# Editing an antibody against a Fructobacillus DUF2969 protein

The target is a DUF2969 domain-containing protein from Fructobacillus.

Target sequence (its residues carry no prefix): MSKKNQSFAVSLKKEGDLVKVFVDEREIGQIEENQGTFAGTLGKQVVIASAQSEDEALQAMLASYNLYY

Starting antibody Fv (heavy chain H: and light chain L:, each numbered sequentially): VH: QVQLPESGPRLVKPSETLSLTCSVSGESISSYIHFWTWIRQHPGKGLEWIGNILSTGLAYYSPSLKTRLTISIDTSKNQFYLRLNSATAADTAVYYCARFSSSYSGGWFTRHIMDVWGQGTTVTVSS VL: DIVMTQSPLSLPVTPGEPASISCRSSQSPVNSNGKPLVDWYLQKPGQSPQLLIYLTENRFSGVPDRFSGSGSGTYFTLKISRVEAEDVGVYYCMQRSRLTITFGQGTKVEIK

Predicted starting complex, target first:
């Protein structure tokens, strides 16, 4: 029964040039693609400036969010 | 098997910089989902978190140490580092590196746990 | 910083008896969805710390089921249903909310 206390549901919503990131239905930040690289932000905190993929940017954002938030 | 051996000088003079290296083996430090962590334990006392760093360079520091503290990472060497300026006797401790690990799969992100610790290295700050 | 205060600081136990350690936080250490970010560690003599309980109540892999964690608000408890000789060491609670990590002072568990 503790599995949902250990894991977060993640969803993405594309809005123009941005991908908004949601954890448990709350927007936590966004990913922006710029010429093949991906920047990930939590609120106004840049977590990663130039990931090689959307998934890598997402992983970095979730690591910071999950540890402390 | 992931291992996190700590290394660096075991004796540091007061006012000098305490510098340690954590060498990560058994996996790549380049993962974006692990926080690489420094923790210390003063003689006969409890654990104190120093700070941690993500492979992107994003670091979080203990407020009590922040003004003297730098944590850095070199993904090409699979290492992360602790630098603590202006050392005093109060910095004498066993220093541990540790990994806060997680996973992401199938739209689910698993919460971090500190599941891997180094063996610890004693650093003494004394004349 | 959230201050974590453990009680007792020293806990002599008799094998086979239950033991209970509490940890009180100066503020509620909850994440954005209300889950308490409190973990428990054991440091056996001469060893690095090892994880026992994470997120208040979840046993880490390989941890015997005689260990249990609970709590809410600002009060958290680690219980050992029947203490064994191998359970000696120092127990730490830890919180990781609000961008910082803080440990309790430790509870030394030893055999009477």

All structures and outcomes here are computed predictions, plausible but untested by experiment.

## Around the target's C-terminal end

Step 1 changes H:Leu58 to Ala and L:Arg96 to Glu. By the model's reckoning, this variant binds far more weakly than the starting design, which remains the working design. H:Leu58 rests against Val47, and L:Arg96 lies along Leu67 and hydrogen bonds to its backbone. The variant has no reliable pose to inspect, but alanine offers less hydrophobic surface and glutamate cannot replace arginine as a hydrogen bond donor, so either edit could be responsible.

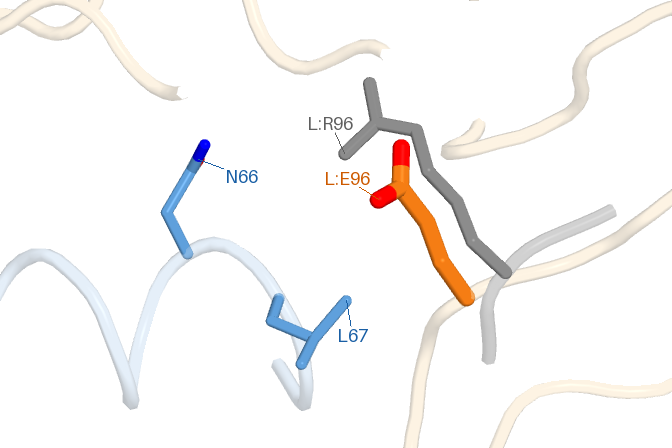
L:Arg96 to Glu near Asn66 and Leu67, with the old side chain gray, the new one orange and the target's residues blue. Here and below, any dashes link polar atoms that lie close in one sampled model; the description keeps to bonds found in a majority of the models.

Step 2 changes L:Ser32 to Leu and L:Leu99 to Gly. With these edits, the antibody is predicted to bind about equally well, and neither is kept. L:32 trades a backbone hydrogen bond to Arg26 for contact with the Tyr65 and Tyr69 rings. The glycine gives up most of the leucine's hold on Tyr68 and Tyr69, while L:Leu37 reaches Tyr68. Gains and losses may cancel.

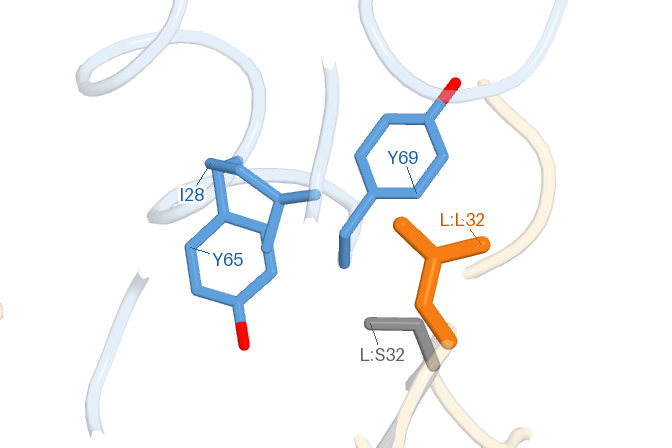
L:Ser32 to Leu with Ile28, Tyr65 and Tyr69, the old binder laid onto the new pose.

## CDR-H3 and the second CDR loops

Step 3 changes H:Ser102 to Gln and H:Phe109 to Leu, both in CDR-H3. Their predicted effect is to strengthen binding, and both enter the working design. The serine only grazes Asn66, whereas the longer glutamine meets both Ala63 and Asn66 on the target's helix. The leucine keeps the backbone pairing with Phe8 and the contact with Leu62, but leaves Asn66, which gains a hydrogen bond from H:Arg111. A closer fit along the helix may explain the gain, though neither edit is tested alone.

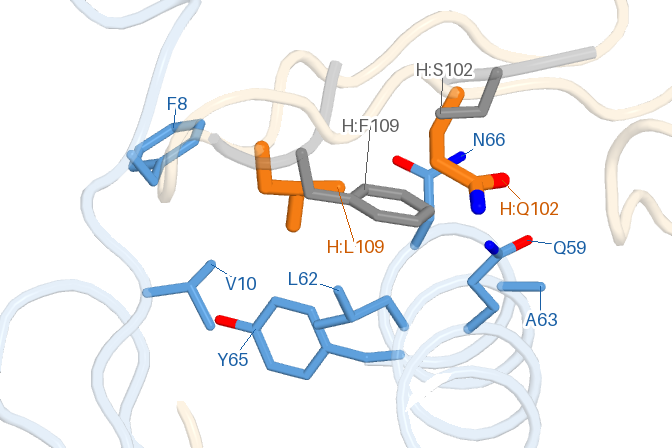
H:Phe109 to Leu and H:Ser102 to Gln, with Phe8, Leu62, Ala63 and Asn66 among the residues drawn.

Step 4 changes H:Ser55 to Tyr in CDR-H2 and L:Glu57 to Ser in CDR-L2. The model rates this variant a stronger binder than the working design, so both edits stay. Neither position touches the target steadily, before or after. Elsewhere, H:Gln102 gains a hydrogen bond to Gln59 and H:Phe100 leaves Leu67, but the contacts offer no direct explanation.

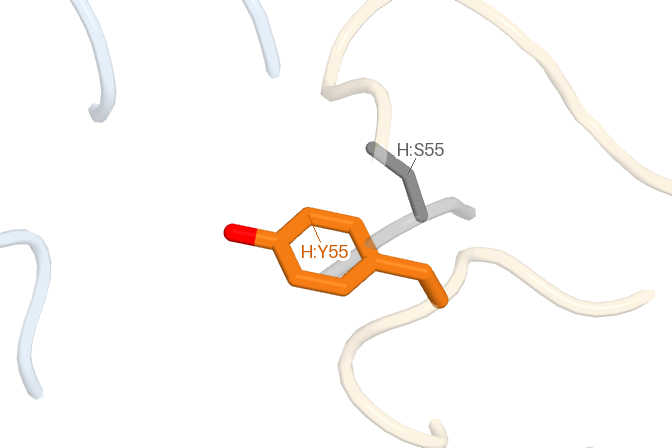
H:Ser55 to Tyr, with no target residue close enough to draw.

## CDR-H1 and the light chain's edge

Step 5 changes H:Tyr32 to Ser and H:Gly107 to Tyr. If both are made, the antibody is expected to bind much worse, so the working design stands. H:Tyr32 covers Glu56, Gln59 and Ala60 on the helix, and the small serine loses them all. The new H:Tyr107 preserves the backbone pairing with Val10 and adds side-chain contact with Val10 and Leu12. Uncovering the helix is a plausible cost, though a bulky ring replacing glycine could also strain CDR-H3.

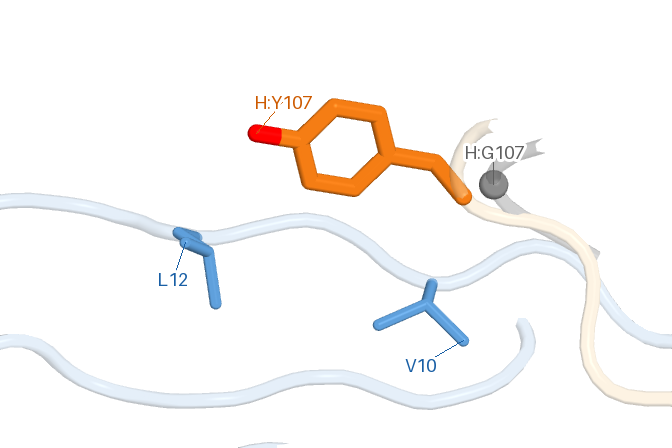
H:Gly107 to Tyr beside Val10 and Leu12.

Step 6 changes H:Ile33 to Pro and L:Thr100 to Gln. What this does to predicted binding is weaken it sharply, and both are dropped. The proline in CDR-H1 extends the isoleucine's Gln59 contact to Ala60 and Ala63, while L:100 loses only a faint touch on Tyr68. However, hydrogen bonds from H:Gln102 to Gln59 and L:Asn33 to Arg26 disappear. Proline restricts the backbone and may shift the fit despite touching more of the target.

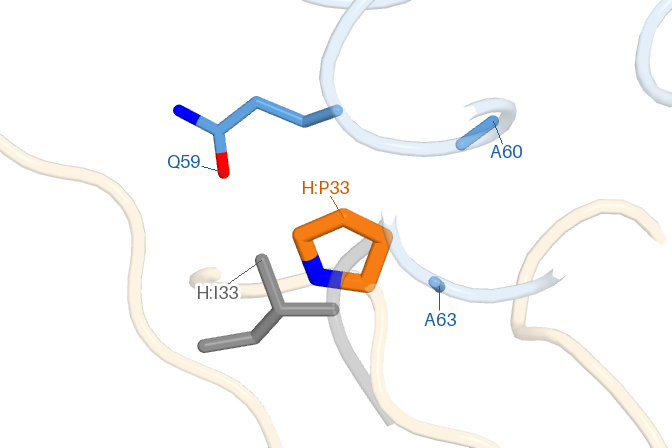
H:Ile33 to Pro against Gln59, Ala60 and Ala63.

Step 7 changes L:Asn31 to Leu and L:Ser97 to Pro. In the model, the variant is a far weaker binder, and it is set aside. Leucine still leans on Tyr69 but lacks the amide that hydrogen bonds to its backbone, and H:Arg111 loses its own bond there. L:97 only skims Tyr68 either way. The target's terminus may need polar partners, or the proline may distort CDR-L3.

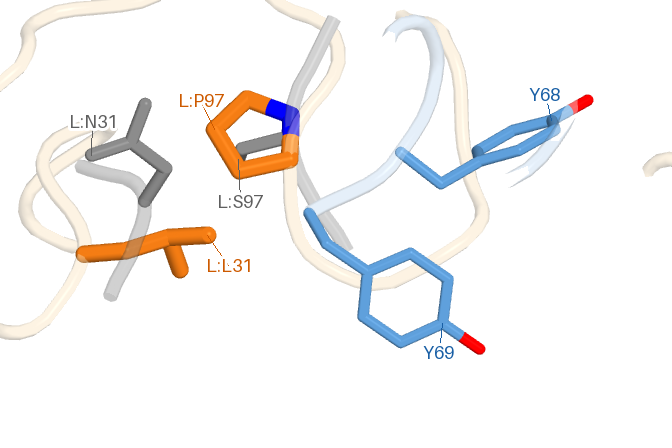
L:Asn31 to Leu and L:Ser97 to Pro near Tyr68 and Tyr69, the old binder laid onto the new pose.

## CDR-H3 between the helix and the N-terminal stretch

Step 8 changes H:His112 to Ala and L:Leu99 to Gly. With this pair, the antibody is predicted to bind better, and the variant becomes the working design. H:112 exchanges a backbone hydrogen bond to Asn66 for snug contact with Asn66 and Leu67, while the glycine again all but releases Tyr68 and Tyr69. H:Leu54 now meets Ala60 and Ala63, and H:Tyr55 hydrogen bonds to Gln59. Smaller side chains may let the helix settle against CDR-H2.

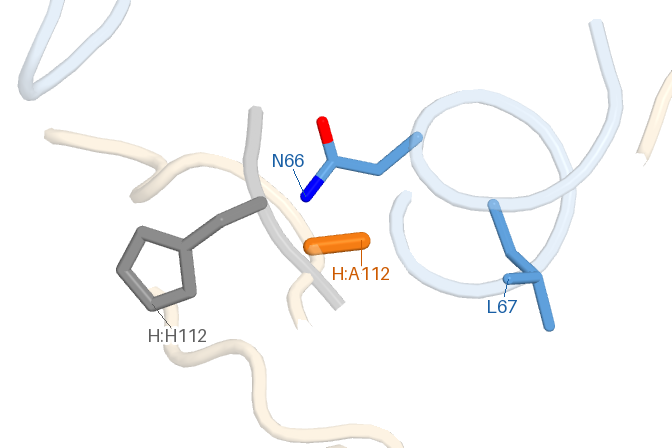
H:His112 to Ala next to Asn66 and Leu67.

Step 9 changes H:Ser31 to Ala, H:Trp108 to Arg, H:Arg111 to Pro and L:Asn33 to Lys. Their computed effect is to strengthen binding, and all four are carried forward. Where the tryptophan lies across Ser7, Phe8 and Ala9, arginine leaves Phe8 but hydrogen bonds to Ser7's side chain and backbone. The proline gives up a bond to Asn5's backbone and sits against Gln6 and Phe8. L:Lys33 replaces a hydrogen bond to Arg26 with a salt bridge to Asp24, while H:31 stays out of contact. The new polar pairings seem suited to these loops, but credit cannot be divided.

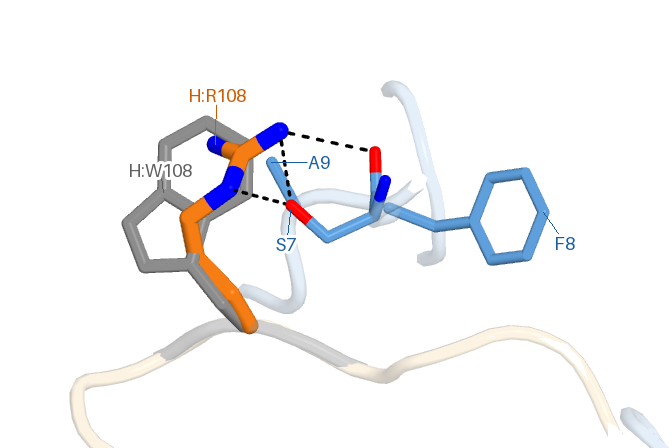
H:Trp108 to Arg alongside Ser7, Phe8 and Ala9.

Step 10 changes H:Tyr104 to Leu, H:Pro111 to Ile, L:Ser32 to Gly and L:Arg96 to Asp. By the model's estimate, this is a far weaker binder, and nothing is kept. H:Tyr104 spans the hydrophobic patch of Val10, Leu58 and Leu62, whereas leucine reaches only Leu62 and Gln59. H:Ile111 loses Phe8, and L:Gly32 loses the hydrogen bonds to Arg26 and Tyr69. L:Asp96 cannot supply arginine's bonds to the Asn66 and Leu67 backbone. As in step 1, an acid here probably suits the helix end poorly, since exposed carbonyls favor positive charge.

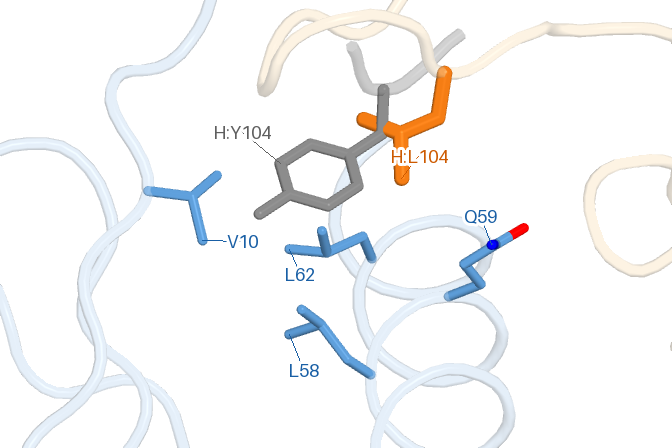
H:Tyr104 to Leu with Val10, Leu58, Gln59 and Leu62.

Step 11 changes H:Tyr55 to Pro and H:Thr110 to Phe. If these are made, the antibody is expected to bind worse, so the working design is unchanged. The phenylalanine keeps the backbone bond to Asn66 and adds contact with Ser7. The proline loses the tyrosine's hydrogen bond to Gln59, and H:Ile33, H:Tyr60 and H:Gln102 also loosen their hold on Ala63 or Ser64. These losses along the helix probably outweigh the gain.

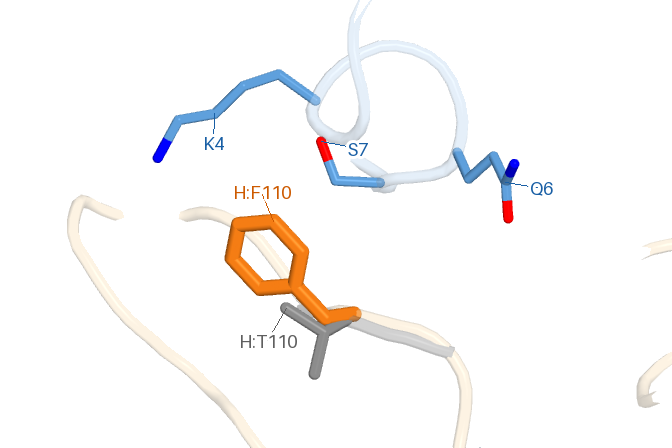
H:Thr110 to Phe near Lys4, Gln6 and Ser7.

Step 12 changes H:Tyr104 to Met and H:Leu109 to Val. The predicted effect on binding is to weaken it, and neither edit stays. Valine retains the leucine's contacts with Phe8, Leu62 and Asn66, but methionine holds only Leu62, releasing Val10 and Leu58. Together with step 10, this suggests that the patch calls for a broad aromatic ring.

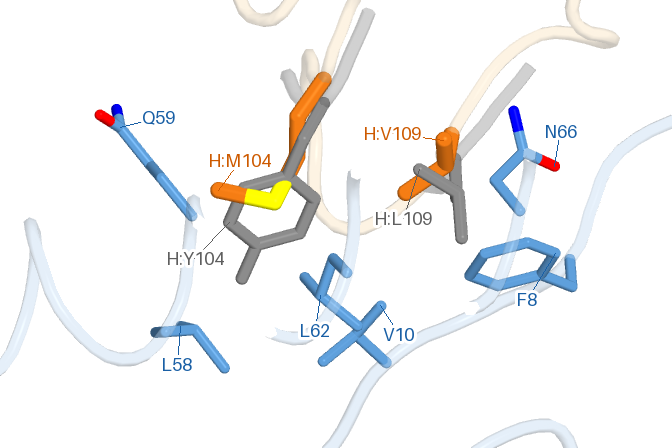
H:Leu109 to Val and H:Tyr104 to Met, with Phe8, Val10, Leu58 and Leu62 among the residues drawn.

Step 13 changes H:Phe35 to Gln, H:Tyr55 to Phe, H:Arg108 to Lys and H:Leu109 to Phe. The model ranks the variant as a much weaker binder, and it is discarded. H:Gln35 hydrogen bonds to Tyr68 and Ala63's backbone, but removes the ring covering Ala63, Ser64 and Leu67. H:Phe55 touches Glu56 yet lacks the hydroxyl that bonds to Gln59, and H:Lys108 loses the bonds to Ser7. H:Phe109 reaches further, to Val10, Val23 and Tyr65. Its extra contacts apparently cannot offset the lost ring and hydrogen bonds.

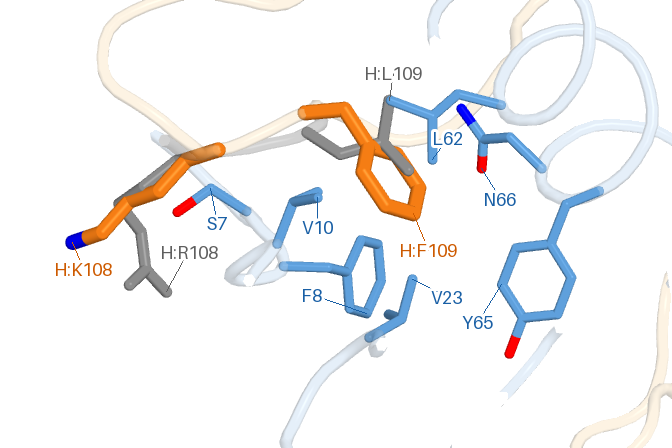
H:Leu109 to Phe and H:Arg108 to Lys, with Ser7, Phe8, Val23 and Leu62 among the residues drawn.

## The flanks of the helix

Step 14 changes H:Tyr60 to Arg and H:Leu109 to Glu. With both in place, the antibody is predicted to bind far worse, and the working design stands. H:Tyr60 hydrogen bonds to Ser64 and nestles against Tyr68 and Tyr69, while H:Leu109 sits between Phe8 and Leu62. The model cannot place the variant with confidence. Both edits put charge against largely nonpolar surfaces, where shedding water is likely to be costly.

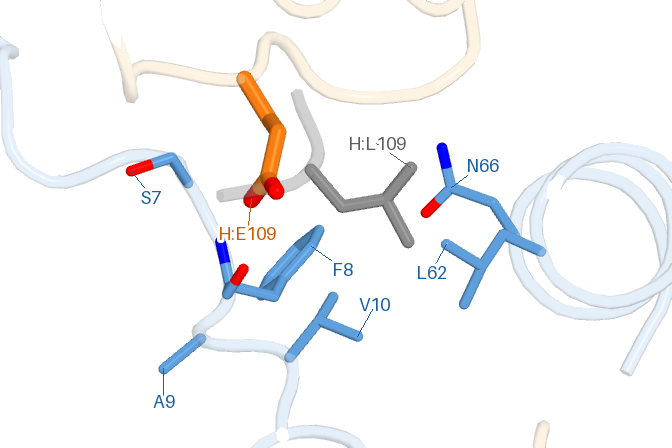
H:Leu109 to Glu near Phe8, Val10, Leu62 and Asn66, the variant laid onto the earlier design's pose.

Step 15 changes H:Gly107 to Leu and L:Ser32 to Leu. These edits leave predicted binding about as it is, and are not adopted. H:107 still pairs with Val10 through its backbone, so glycine appears dispensable there. L:Leu32 keeps the backbone pairing with Tyr69 and trades the serine's other hydrogen bonds for contact with Ile28, Leu42, Tyr65 and Tyr69. As in step 2, the exchange looks roughly even.

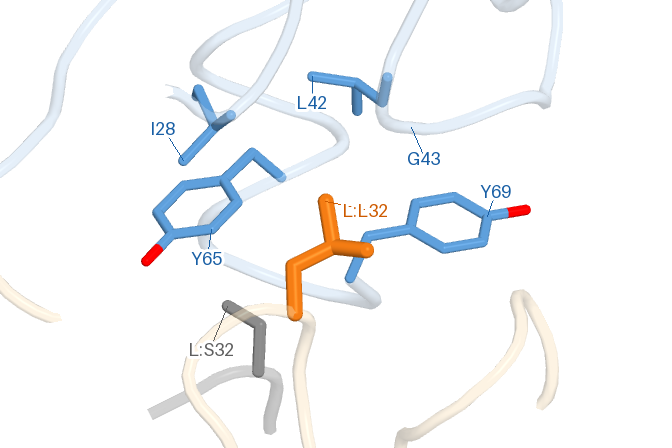
L:Ser32 to Leu among Ile28, Leu42, Gly43, Tyr65 and Tyr69.

Step 16 changes H:Tyr60 to His and H:Leu109 to Phe. By the model's reckoning, this variant binds far more weakly, and both edits are dropped. The shorter histidine keeps Tyr68 but loses Tyr69 and the hydrogen bond to Ser64. The phenylalanine touches Leu62, Ala63 and Asn66, but no longer pairs with Phe8. Its bulk may displace CDR-H3 here, though the pairing survives the same edit in step 13.

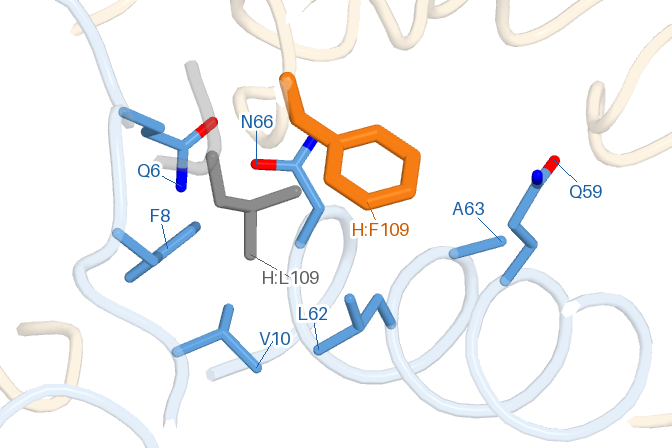
H:Leu109 to Phe, with Phe8, Leu62, Ala63 and Asn66 among the residues drawn.

Step 17 changes H:Ile33 to Trp, H:Thr56 to Pro, L:Ser32 to Arg and L:Arg96 to His. If all four are made, the antibody is expected to bind worse, so none is kept. The heavy-chain replacements touch the same helix residues as before. L:Arg32 leaves Arg26 for Ile28, and L:His96 bonds to Leu67's backbone but no longer to Asn66's. H:Tyr55 loses Gln59, and H:Phe35 and H:Tyr60 lose contact with Ser64, suggesting a poorer seat on the helix.

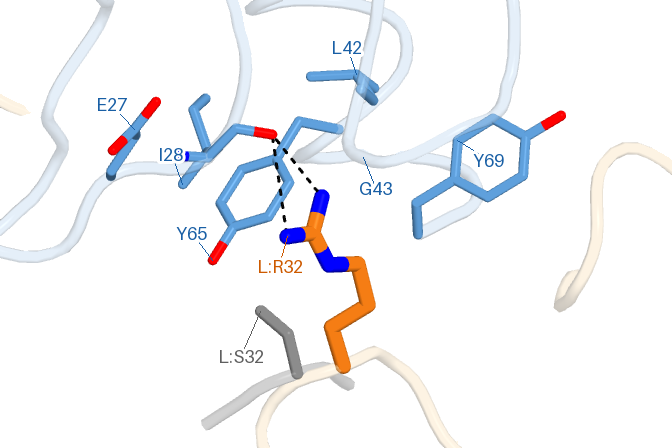
L:Ser32 to Arg, with Ile28, Leu42, Tyr65 and Tyr69 among the residues drawn.

## What this target wants from a binder

The best design combines the edits of steps 3, 4, 8 and 9. It has a confidently modelled interface and is predicted to bind far better than the start.

Final sequence: VH: QVQLPESGPRLVKPSETLSLTCSVSGESISAYIHFWTWIRQHPGKGLEWIGNILYTGLAYYSPSLKTRLTISIDTSKNQFYLRLNSATAADTAVYYCARFSQSYSGGRLTPAIMDVWGQGTTVTVSS VL: DIVMTQSPLSLPVTPGEPASISCRSSQSPVNSKGKPLVDWYLQKPGQSPQLLIYLTSNRFSGVPDRFSGSGSGTYFTLKISRVEAEDVGVYYCMQRSRGTITFGQGTKVEIK

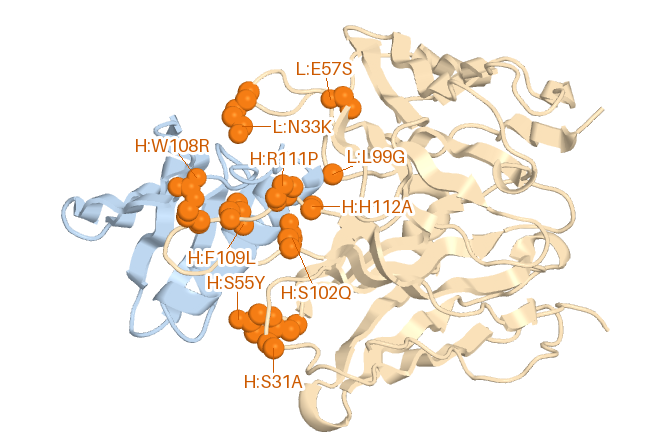
The whole final complex, with the target pale blue, the binder pale orange and the side chains that differ from the start as orange spheres.

Because every step combines edits, preferences at single positions are inferences. The predictions favor covering the target's C-terminal helix with aromatic side chains: H:Phe35 over Ala63, Ser64 and Leu67, H:Tyr60 at Ser64 and the terminal tyrosines, and H:Tyr104 across Val10, Leu58 and Leu62. They also favor H:Tyr55 bonding to Gln59, H:Gln102 reaching Ala63 and Asn66, and a small H:Ala112 beside Leu67.

Along the target's N-terminal stretch, they favor backbone pairing from H:107 to Val10 and H:109 to Phe8, with leucine at H:109, H:Arg108 bonding to Ser7 and H:Pro111 against Phe8. From the light chain, they favor L:Arg96 at the backbone of Asn66 and Leu67, L:Asn31 beside Tyr69 and L:Lys33 opposite Asp24. H:107 and L:32 appear to tolerate leucine, and L:99 needs no bulk.

The predictions argue against acids at L:96, charge at H:60 or H:109, removing the aromatic rings that cover the helix, and proline at H:33, H:55 or H:56. They give little reward for extra contacts gained at the expense of these anchors.